The binder covered a surface of the transcriptional regulator MraZ where several helices meet neighbouring strands and loops, a patch that mixes nonpolar side chains with histidines, amides and charged groups. The starting design, a 70-residue minibinder, laid its first and second helices across this patch. All structures and binding outcomes described here were computed, and none was measured.

Target sequence: MFRGATQINLDSKGRLTVPTRYRAMLNEESQGQMVCTIDLHQPCLLLYTLSEWEIIEEKLSRLSSMNPAERRVQRLLLGHASECQMDSAGRLLLANTLRQHAGLVKEVMLVGQFNKFELWDEQAWYQQVKDDIAAEQSTQEPLSVRLQELSL

Starting binder: RTEREEQKEAAFFALALTLAFVRLHGSSDSPAARAWKRSGRRNVARSRERFGEEAGQNPDFQELERLALQ

This is the structural model for those sequences.
């Protein structure tokens, strides 16, 4: 389970270096095989281990191709999925179209989110955090049932 | 095809994709809508810097510029 945020830099070829603390687990889980795709909700990339991606693919395979919304989800997530392999130095090459979409140039934030990572432009990440804090301070909507049940 | 042409194709594809997400969130003032507009502004600025007049003639560029700068 992935958590926390770590600033990393892309090199000139578009490779990121996975923090050392994750490398053993990523090699054990999928031999360094990863899948990167777009996020449908935020302007970032999603990065999964191959084994976790296969779980996502199974869920996507159950969507109806006759339902236009479900078909669009399949096209966007599967159609932009790019396999990438962590090398012996812990580096992953991100596909050029994905980097351009998410605006990833040099300073990137690797954000752990349970079963996956998010990859953000660093400044976009901090702005997102500021916006999230502002929204939390100003919300007047009731908490969802799951949030009401959450004991912190 | 040259490396520059491949980079341009990727950048213009990214413009089209970002435009789709900006439109999806519409004129909403939500944090998500603001995030996609910021992404659009970055994408527009980068494409103009790298590809100049050719980027400015792209229909997705023009529409994204209009929507993201509102």
């Amino acid at each position: 389970m992935f958590r926390g945020a770590t600033q990393i830099n892309l090199d000139s070829k578009g490779r990121l270096t996975v923090p050392t603390r994750y490398r053993a687990m990523l090699n054990e889980e999928s031999q360094g095989q990863m899948v990167c795709t777009i996020d449908l909700h935020q302007p970032c990339l999603l990065l999964y281990t191959l084994s976790e991606w296969e779980i996502i693919e199974e869920k996507l395979s159950r969507l109806s191709s006759m339902n236009p919304a479900e078909r669009r989800v399949q096209r966007l997530l599967l159609g932009h999925a790019s396999e990438c392999q962590m090398d012996s130095a812990g580096r992953l090459l991100l596909a050029n179209t994905l980097r351009q979409h998410a605006g990833l140039v040099k300073e990137v934030m690797l954000v752990g989110q349970f079963n996956k990572f998010e990859l953000w432009d660093e400044q976009a990440w901090y702005q997102q955090v500021k916006d999230d804090i502002a929204a939390e301070q100003s919300t007047q909507e009731p908490l969802s049932v799951r949030l009401q049940e959450l004991s912190l | 095809r040259t490396e520059r042409e491949e980079q341009k194709e990727a950048a213009f594809f990214a413009l089209a994709l970002t435009l789709a997400f900006v439109r999806l969130h519409g004129s909403s003032d939500s944090p998500a809508a603001r995030a996609w507009k910021r992404s659009g502004r970055r994408n527009v600025a980068r494409s103009r810097e790298r590809f100049g007049e050719e980027a400015g003639q792209n229909p997705d560029f023009q529409e994204l510029e209009r929507l993201a700068l509102q």

Each variant was made from, and compared with, the best design up to that point, called the baseline. All mutations were in the binder, and they were carried forward only where stated.

## Arginine at position 14

A14->R ranked worse than the starting design. The alanine, on helix 1, had rested against target Q100 and H101, whereas the arginine variant could not be placed on the target with confidence. A long, charged side chain probably did not fit where a methyl group had sat.

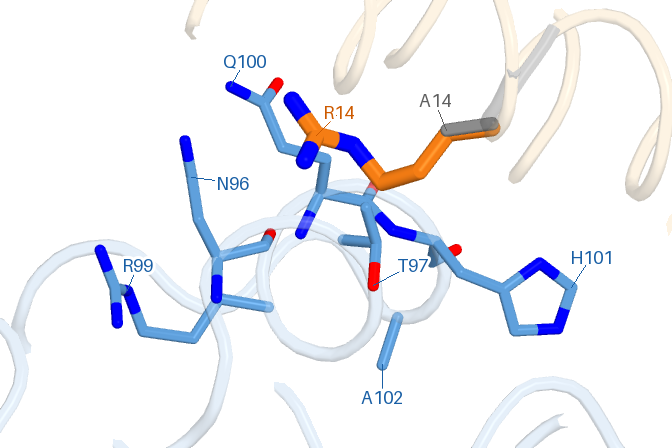
A14->R laid onto the earlier design's pose near target T97, Q100 and H101, with the old side chain gray, the new one orange and the target's residues blue. Dashes in these pictures mark polar contacts in a single prediction; a bond that most other predictions lack is treated as absent in the text.

## Positions 13 and 35

Predicted affinity fell with F13->T + A35->F. In the baseline, F13 on helix 1 lay against target H80, and A35 on helix 2 against target P43. No reliable pose emerged for the variant. Losing one aromatic ring or crowding the proline with another could each have been responsible.

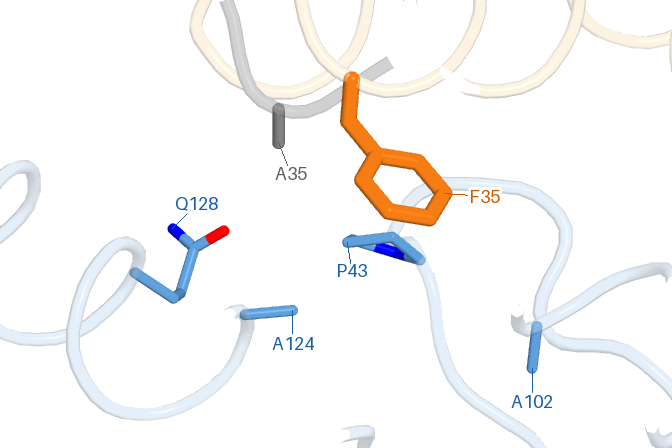
A35->F with target P43, A102, A124 and Q128.

## Methionine at position 14

A14->M came out behind in the prediction. The alanine's packing against target Q100 and H101 gave way to an uncertain binding mode. Since methionine is flexible and uncharged, the result pointed to size as the problem it shared with arginine.

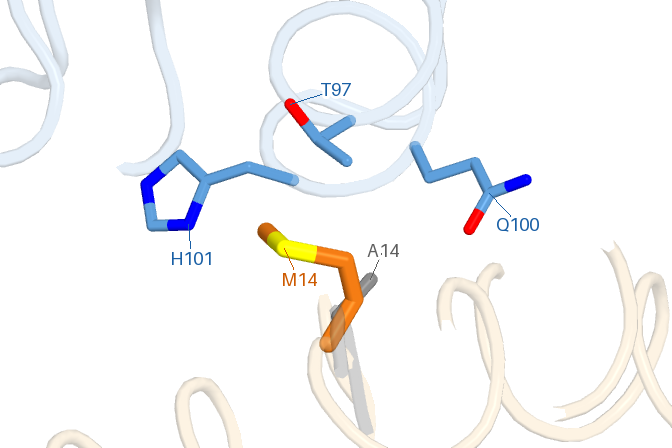
A14->M beside target T97, Q100 and H101.

## Methionine at position 36

W36->M was predicted to weaken binding. The tryptophan on helix 2 had touched target H41, Q42, P43 and H101 while hydrogen bonding to the H41 backbone. Methionine offers neither a broad ring nor a side-chain donor, which may be why the variant lacked a dependable pose.

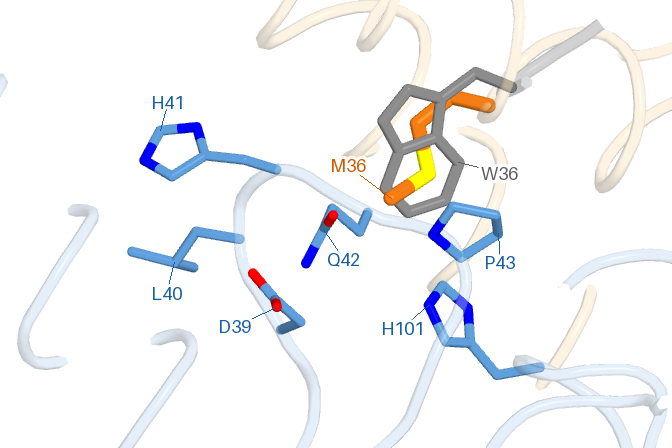
W36->M with target residues D39 to P43 and H101.

## Positions 38 and 42

The pair R38->P + R42->K ranked worse. On helix 2, R38 had leaned on target Q127 and formed a salt bridge with target D131, while R42 had hydrogen bonded to the backbone of target A102. The variant's placement was uncertain. Proline removes the charge and tends to disrupt helices, but its effect could not be separated from that of the shorter lysine.

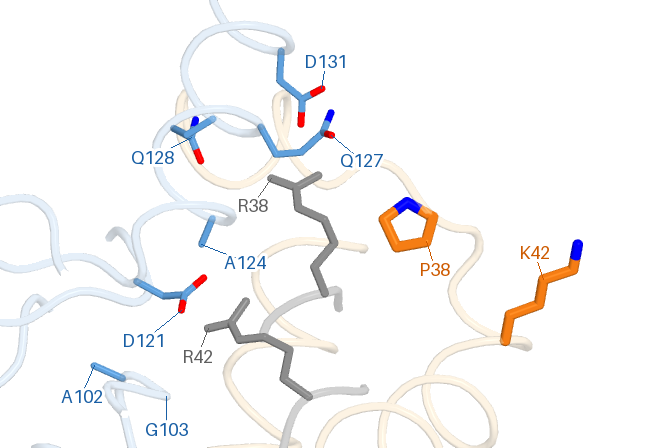
R38->P + R42->K laid onto the earlier design's pose, near target A102, D121, Q127 and D131.

## Histidine at position 38

With R38->H, predicted affinity fell. No trustworthy pose showed what replaced the arginine's contacts with target Q127 and D131. Histidine is shorter and mostly neutral, so loss of the salt bridge was a plausible cause.

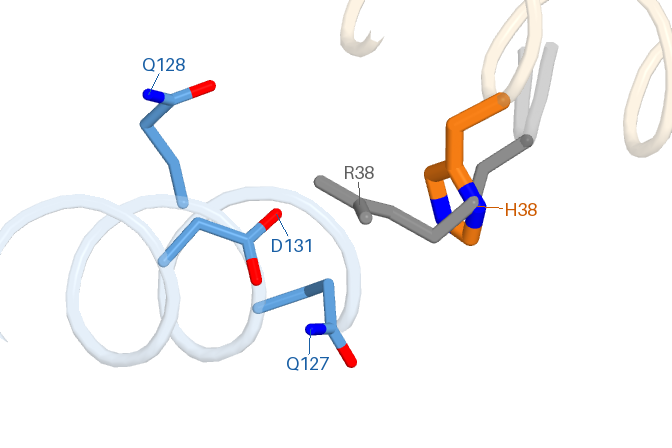
R38->H facing target Q127, Q128 and D131.

## Isoleucine at position 46

R46->I ranked far better and became the baseline. The arginine on helix 2 had packed against target V105, and isoleucine kept that contact while also reaching target G103. A compact, branched hydrocarbon probably suited this nonpolar stretch of loop better than a long, charged chain.

The surrounding interface adjusted as well. Binder A11 met target Q100, and binder R42 settled against target G103, moving its hydrogen bond there from the A102 backbone. Binder L17 lost contact with target I38, and binder R50 its hydrogen bond to target Q100.

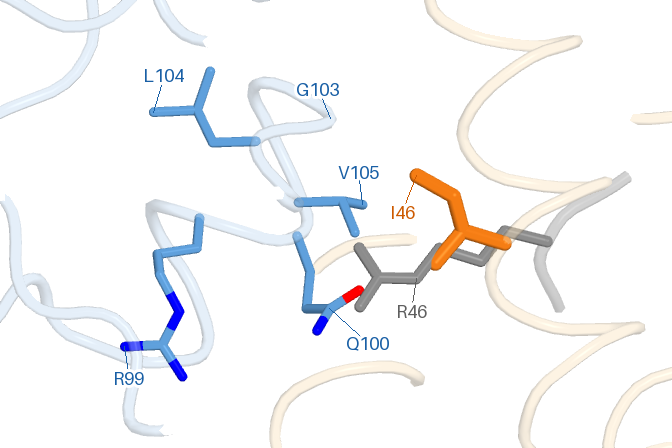
R46->I near target G103, L104 and V105.

## Glutamine at position 36

W36->Q came out far behind the new baseline in the prediction. The tryptophan had spanned target H41 to P43 and H101, and without it the binder had no convincing placement. Glutamine can donate a hydrogen bond, so a donor alone seemed unable to stand in for the indole ring.

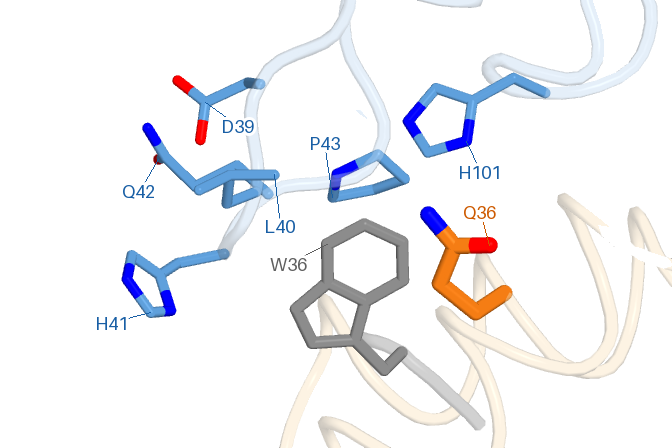
W36->Q alongside target H41, Q42, P43 and H101.

## Glutamine at position 13

Predicted affinity rose with F13->Q, which joined R46->I in the baseline. The phenylalanine had by then been lying against target H80 and T97. Glutamine instead hydrogen bonded to T97, and binder L17 regained its contact with target I38. An amide may have been a better partner for the polar threonine, and removing the ring may have let helix 1 settle.

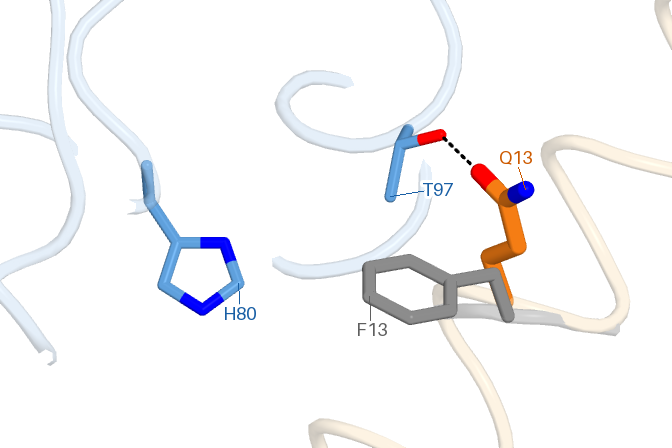
F13->Q with target H80 and T97.

## Positions 18 and 39

T18->Q + S39->A was predicted to weaken binding. T18 on helix 1 had hydrogen bonded to target H101. The glutamine bonded to that residue's backbone, while binder N43 lost its own bond to the same backbone, suggesting that the longer side chain had displaced it. On helix 2, alanine at position 39 touched target P43 as serine had.

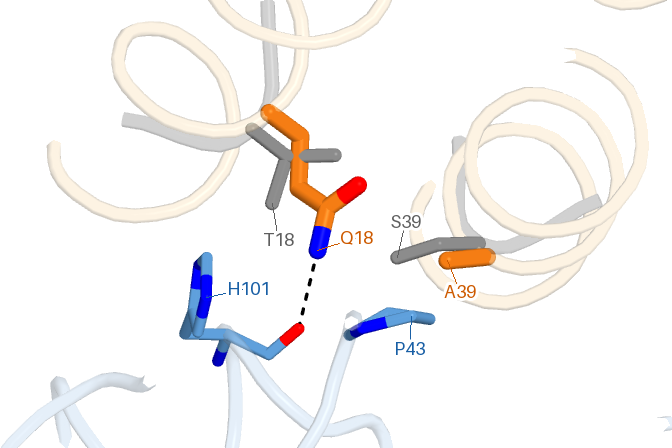
T18->Q + S39->A with target P43 and H101.

## Valine at position 10

A10->V ranked below the baseline. Alanine and valine at this helix 1 position both sat against target N96 and T97, so the contacts did not explain the difference. Valine's lower preference for helices was one possible cause.

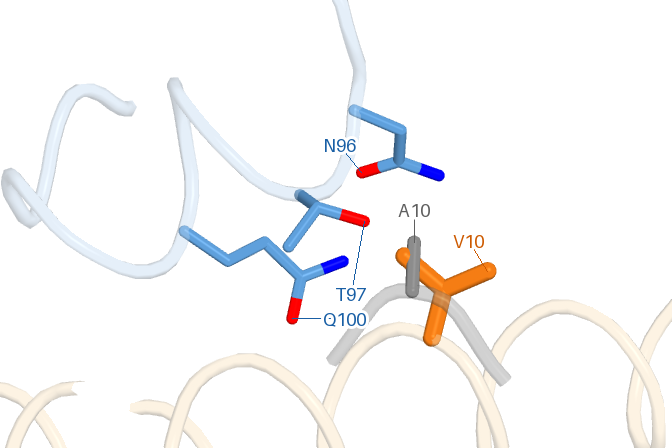
A10->V next to target N96, T97 and Q100.

## Alanine at position 39

On its own, S39->A left predicted affinity essentially unchanged and was not retained. Both side chains touched target P43, so the serine hydroxyl appeared dispensable. By inference, T18->Q had been the costly half of the earlier pair.

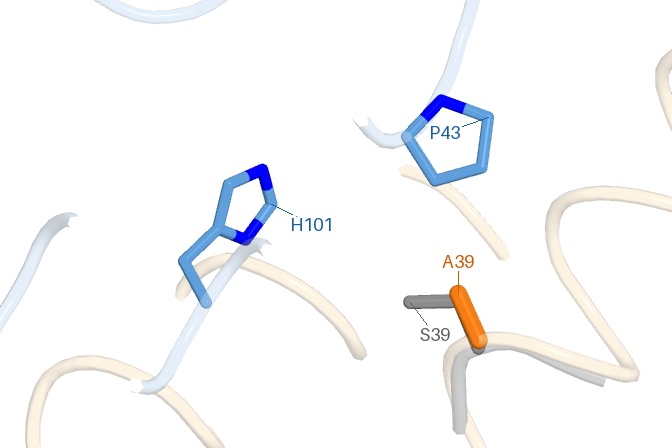
S39->A beside target P43 and H101.

## Leucine at position 14

Predicted affinity fell sharply with A14->L. Where alanine had fitted against target Q100 and H101, leucine left the complex without a well-defined pose. Arginine, methionine and leucine had now all ranked below alanine, consistent with too little room for a large side chain, charged or not.

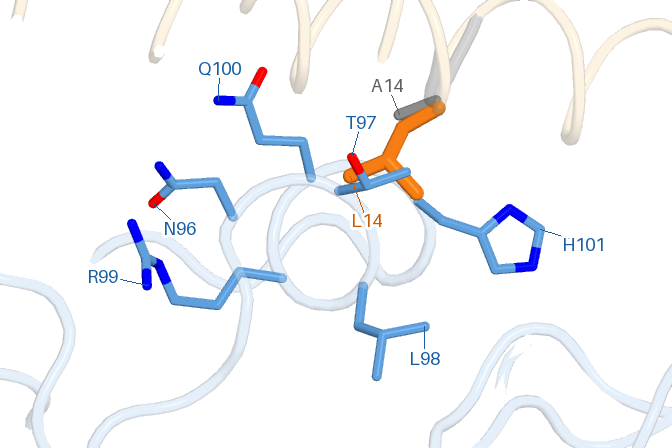
A14->L laid onto the earlier design's pose, with target residues N96 to H101.

## Serine at position 36

W36->S ranked far worse. Serine made no lasting contact with the target, giving up the tryptophan's packing and its hydrogen bond. Binder F21 left target I38 for the vacated H41, Q42 and P43, while binder A10 and A14 lost touch with target T97 and H101, respectively. Removing the ring from helix 2 thus seemed to unseat helix 1 too.

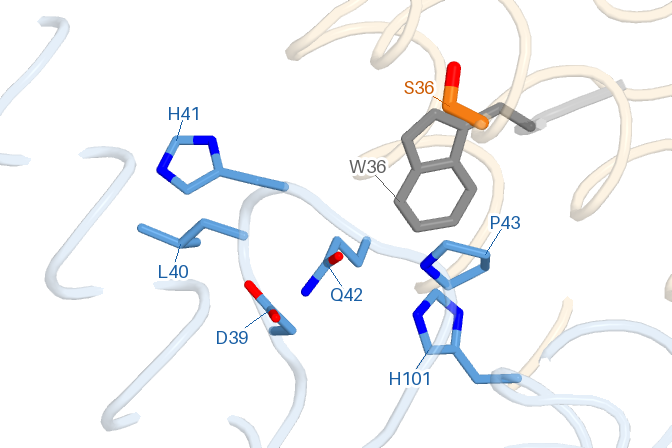
W36->S with target residues D39 to P43 and H101.

## Leucine at position 21

F21->L came out ahead in the prediction and was carried forward. The phenylalanine on helix 1 had touched target I38, L40 and H101, of which leucine kept only L40. However, binder H25 gained a hydrogen bond to the backbone of target L40 and contact with target H41, and binder R50 recovered its bond to target Q100. The smaller side chain may have allowed these polar groups to approach.

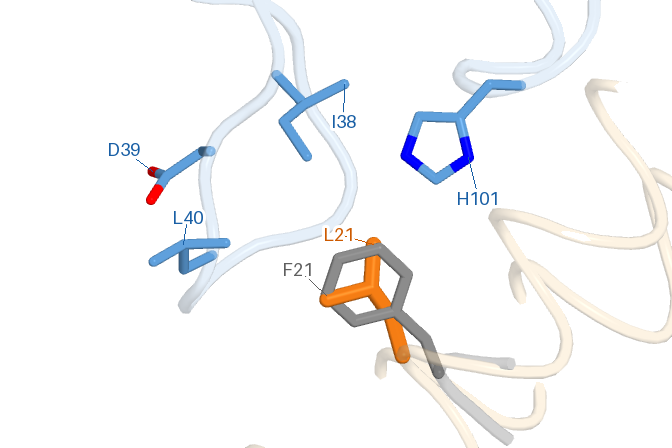
F21->L among target I38, D39, L40 and H101.

## Positions 36 and 43

W36->L + N43->S was predicted to weaken binding greatly. Leucine still touched target H41 and P43, but lost the backbone hydrogen bond and the contacts with target Q42 and H101. Further along helix 2, serine only grazed target H101, whose backbone N43 had bonded. Binder L21 gained contact with target H101, and binder I46 parted from target G103. Earlier variants made the missing tryptophan a likely cause, although N43->S may have added to the loss.

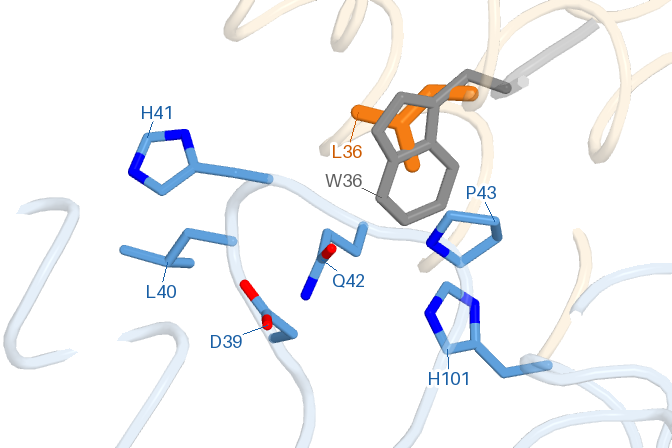
W36->L near target H41, Q42, P43 and H101.

## Positions 7 and 20

Q7->D + A20->E ranked better, and both helix 1 mutations entered the baseline. Q7 had only brushed target Q100, whereas aspartate hydrogen bonded to target N96 and Q100, with a backbone hydrogen bond to Q100 as well. A20 had had no consistent partner, but glutamate formed a salt bridge with target R75. Binder H25 lost its packing against target H41. Either carboxylate could have supplied the gain, as neither was tried alone.

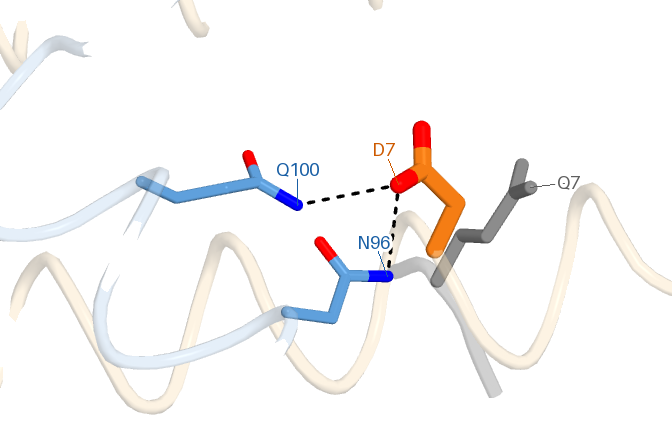
Q7->D with target N96 and Q100.

## Valine at position 18

With T18->V, predicted affinity fell steeply. Valine resembles threonine in shape but lacks its hydroxyl, and it touched target H101 without the hydrogen bond. Binder D7 also lost a hydrogen bond to target Q100, and binder Q13 traded its bond to target T97 for simple packing, joined there by binder A10. Together with the glutamine result, this suggested that the position needed a short polar side chain.

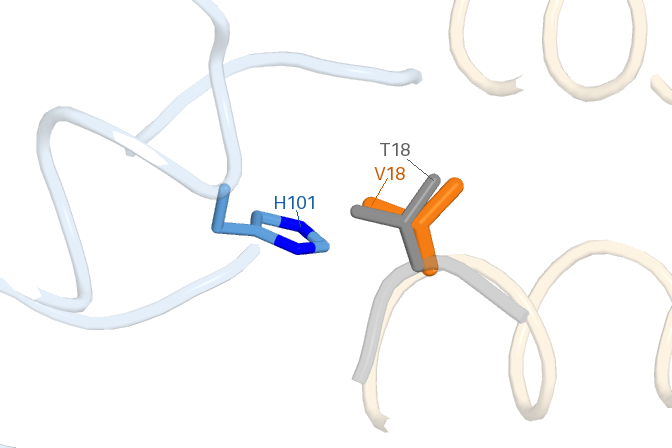
T18->V beside target H101.

## The final design and the preferences of MraZ

The best design carried Q7->D + F13->Q + A20->E + F21->L + R46->I. It ranked far better than the start, and its interface was predicted with confidence.

Final binder: RTEREEDKEAAFQALALTLELVRLHGSSDSPAARAWKRSGRRNVAISRERFGEEAGQNPDFQELERLALQ

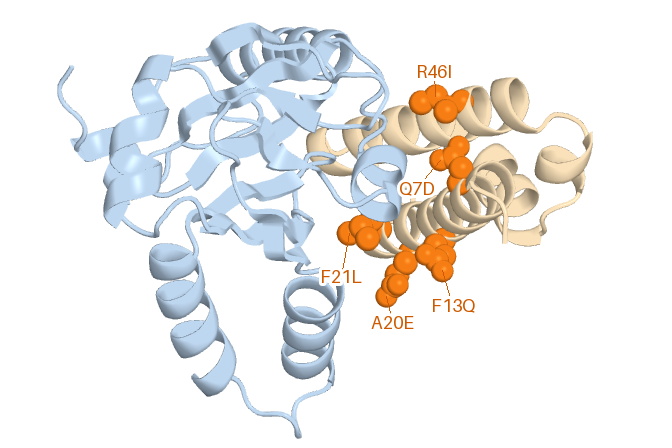
The whole final complex, with the target pale blue, the binder pale orange and the side chains that differ from the start as orange spheres.

The predictions favored a binder gripping target H101 and the target loop from L40 to P43. Central to this were a tryptophan at binder position 36, combining broad packing with a hydrogen bond to the target backbone, a small alanine at 14, and a threonine hydroxyl at 18. Around them, medium-sized aliphatic side chains were preferred at binder positions 46 and 21, with isoleucine at 46 giving the largest step forward.

Elsewhere the predictions favored matched polar partners: glutamine at binder position 13 for target T97, arginine at 38 for target D131 and, tested only as a pair, acidic residues at 7 and 20 for target N96, Q100 and R75. Binder position 39 accepted serine or alanine. The changes to avoid, by the same predictions, were bulk at 14, valine at 10, histidine at 38, a longer or nonpolar side chain at 18, and every tested replacement of W36.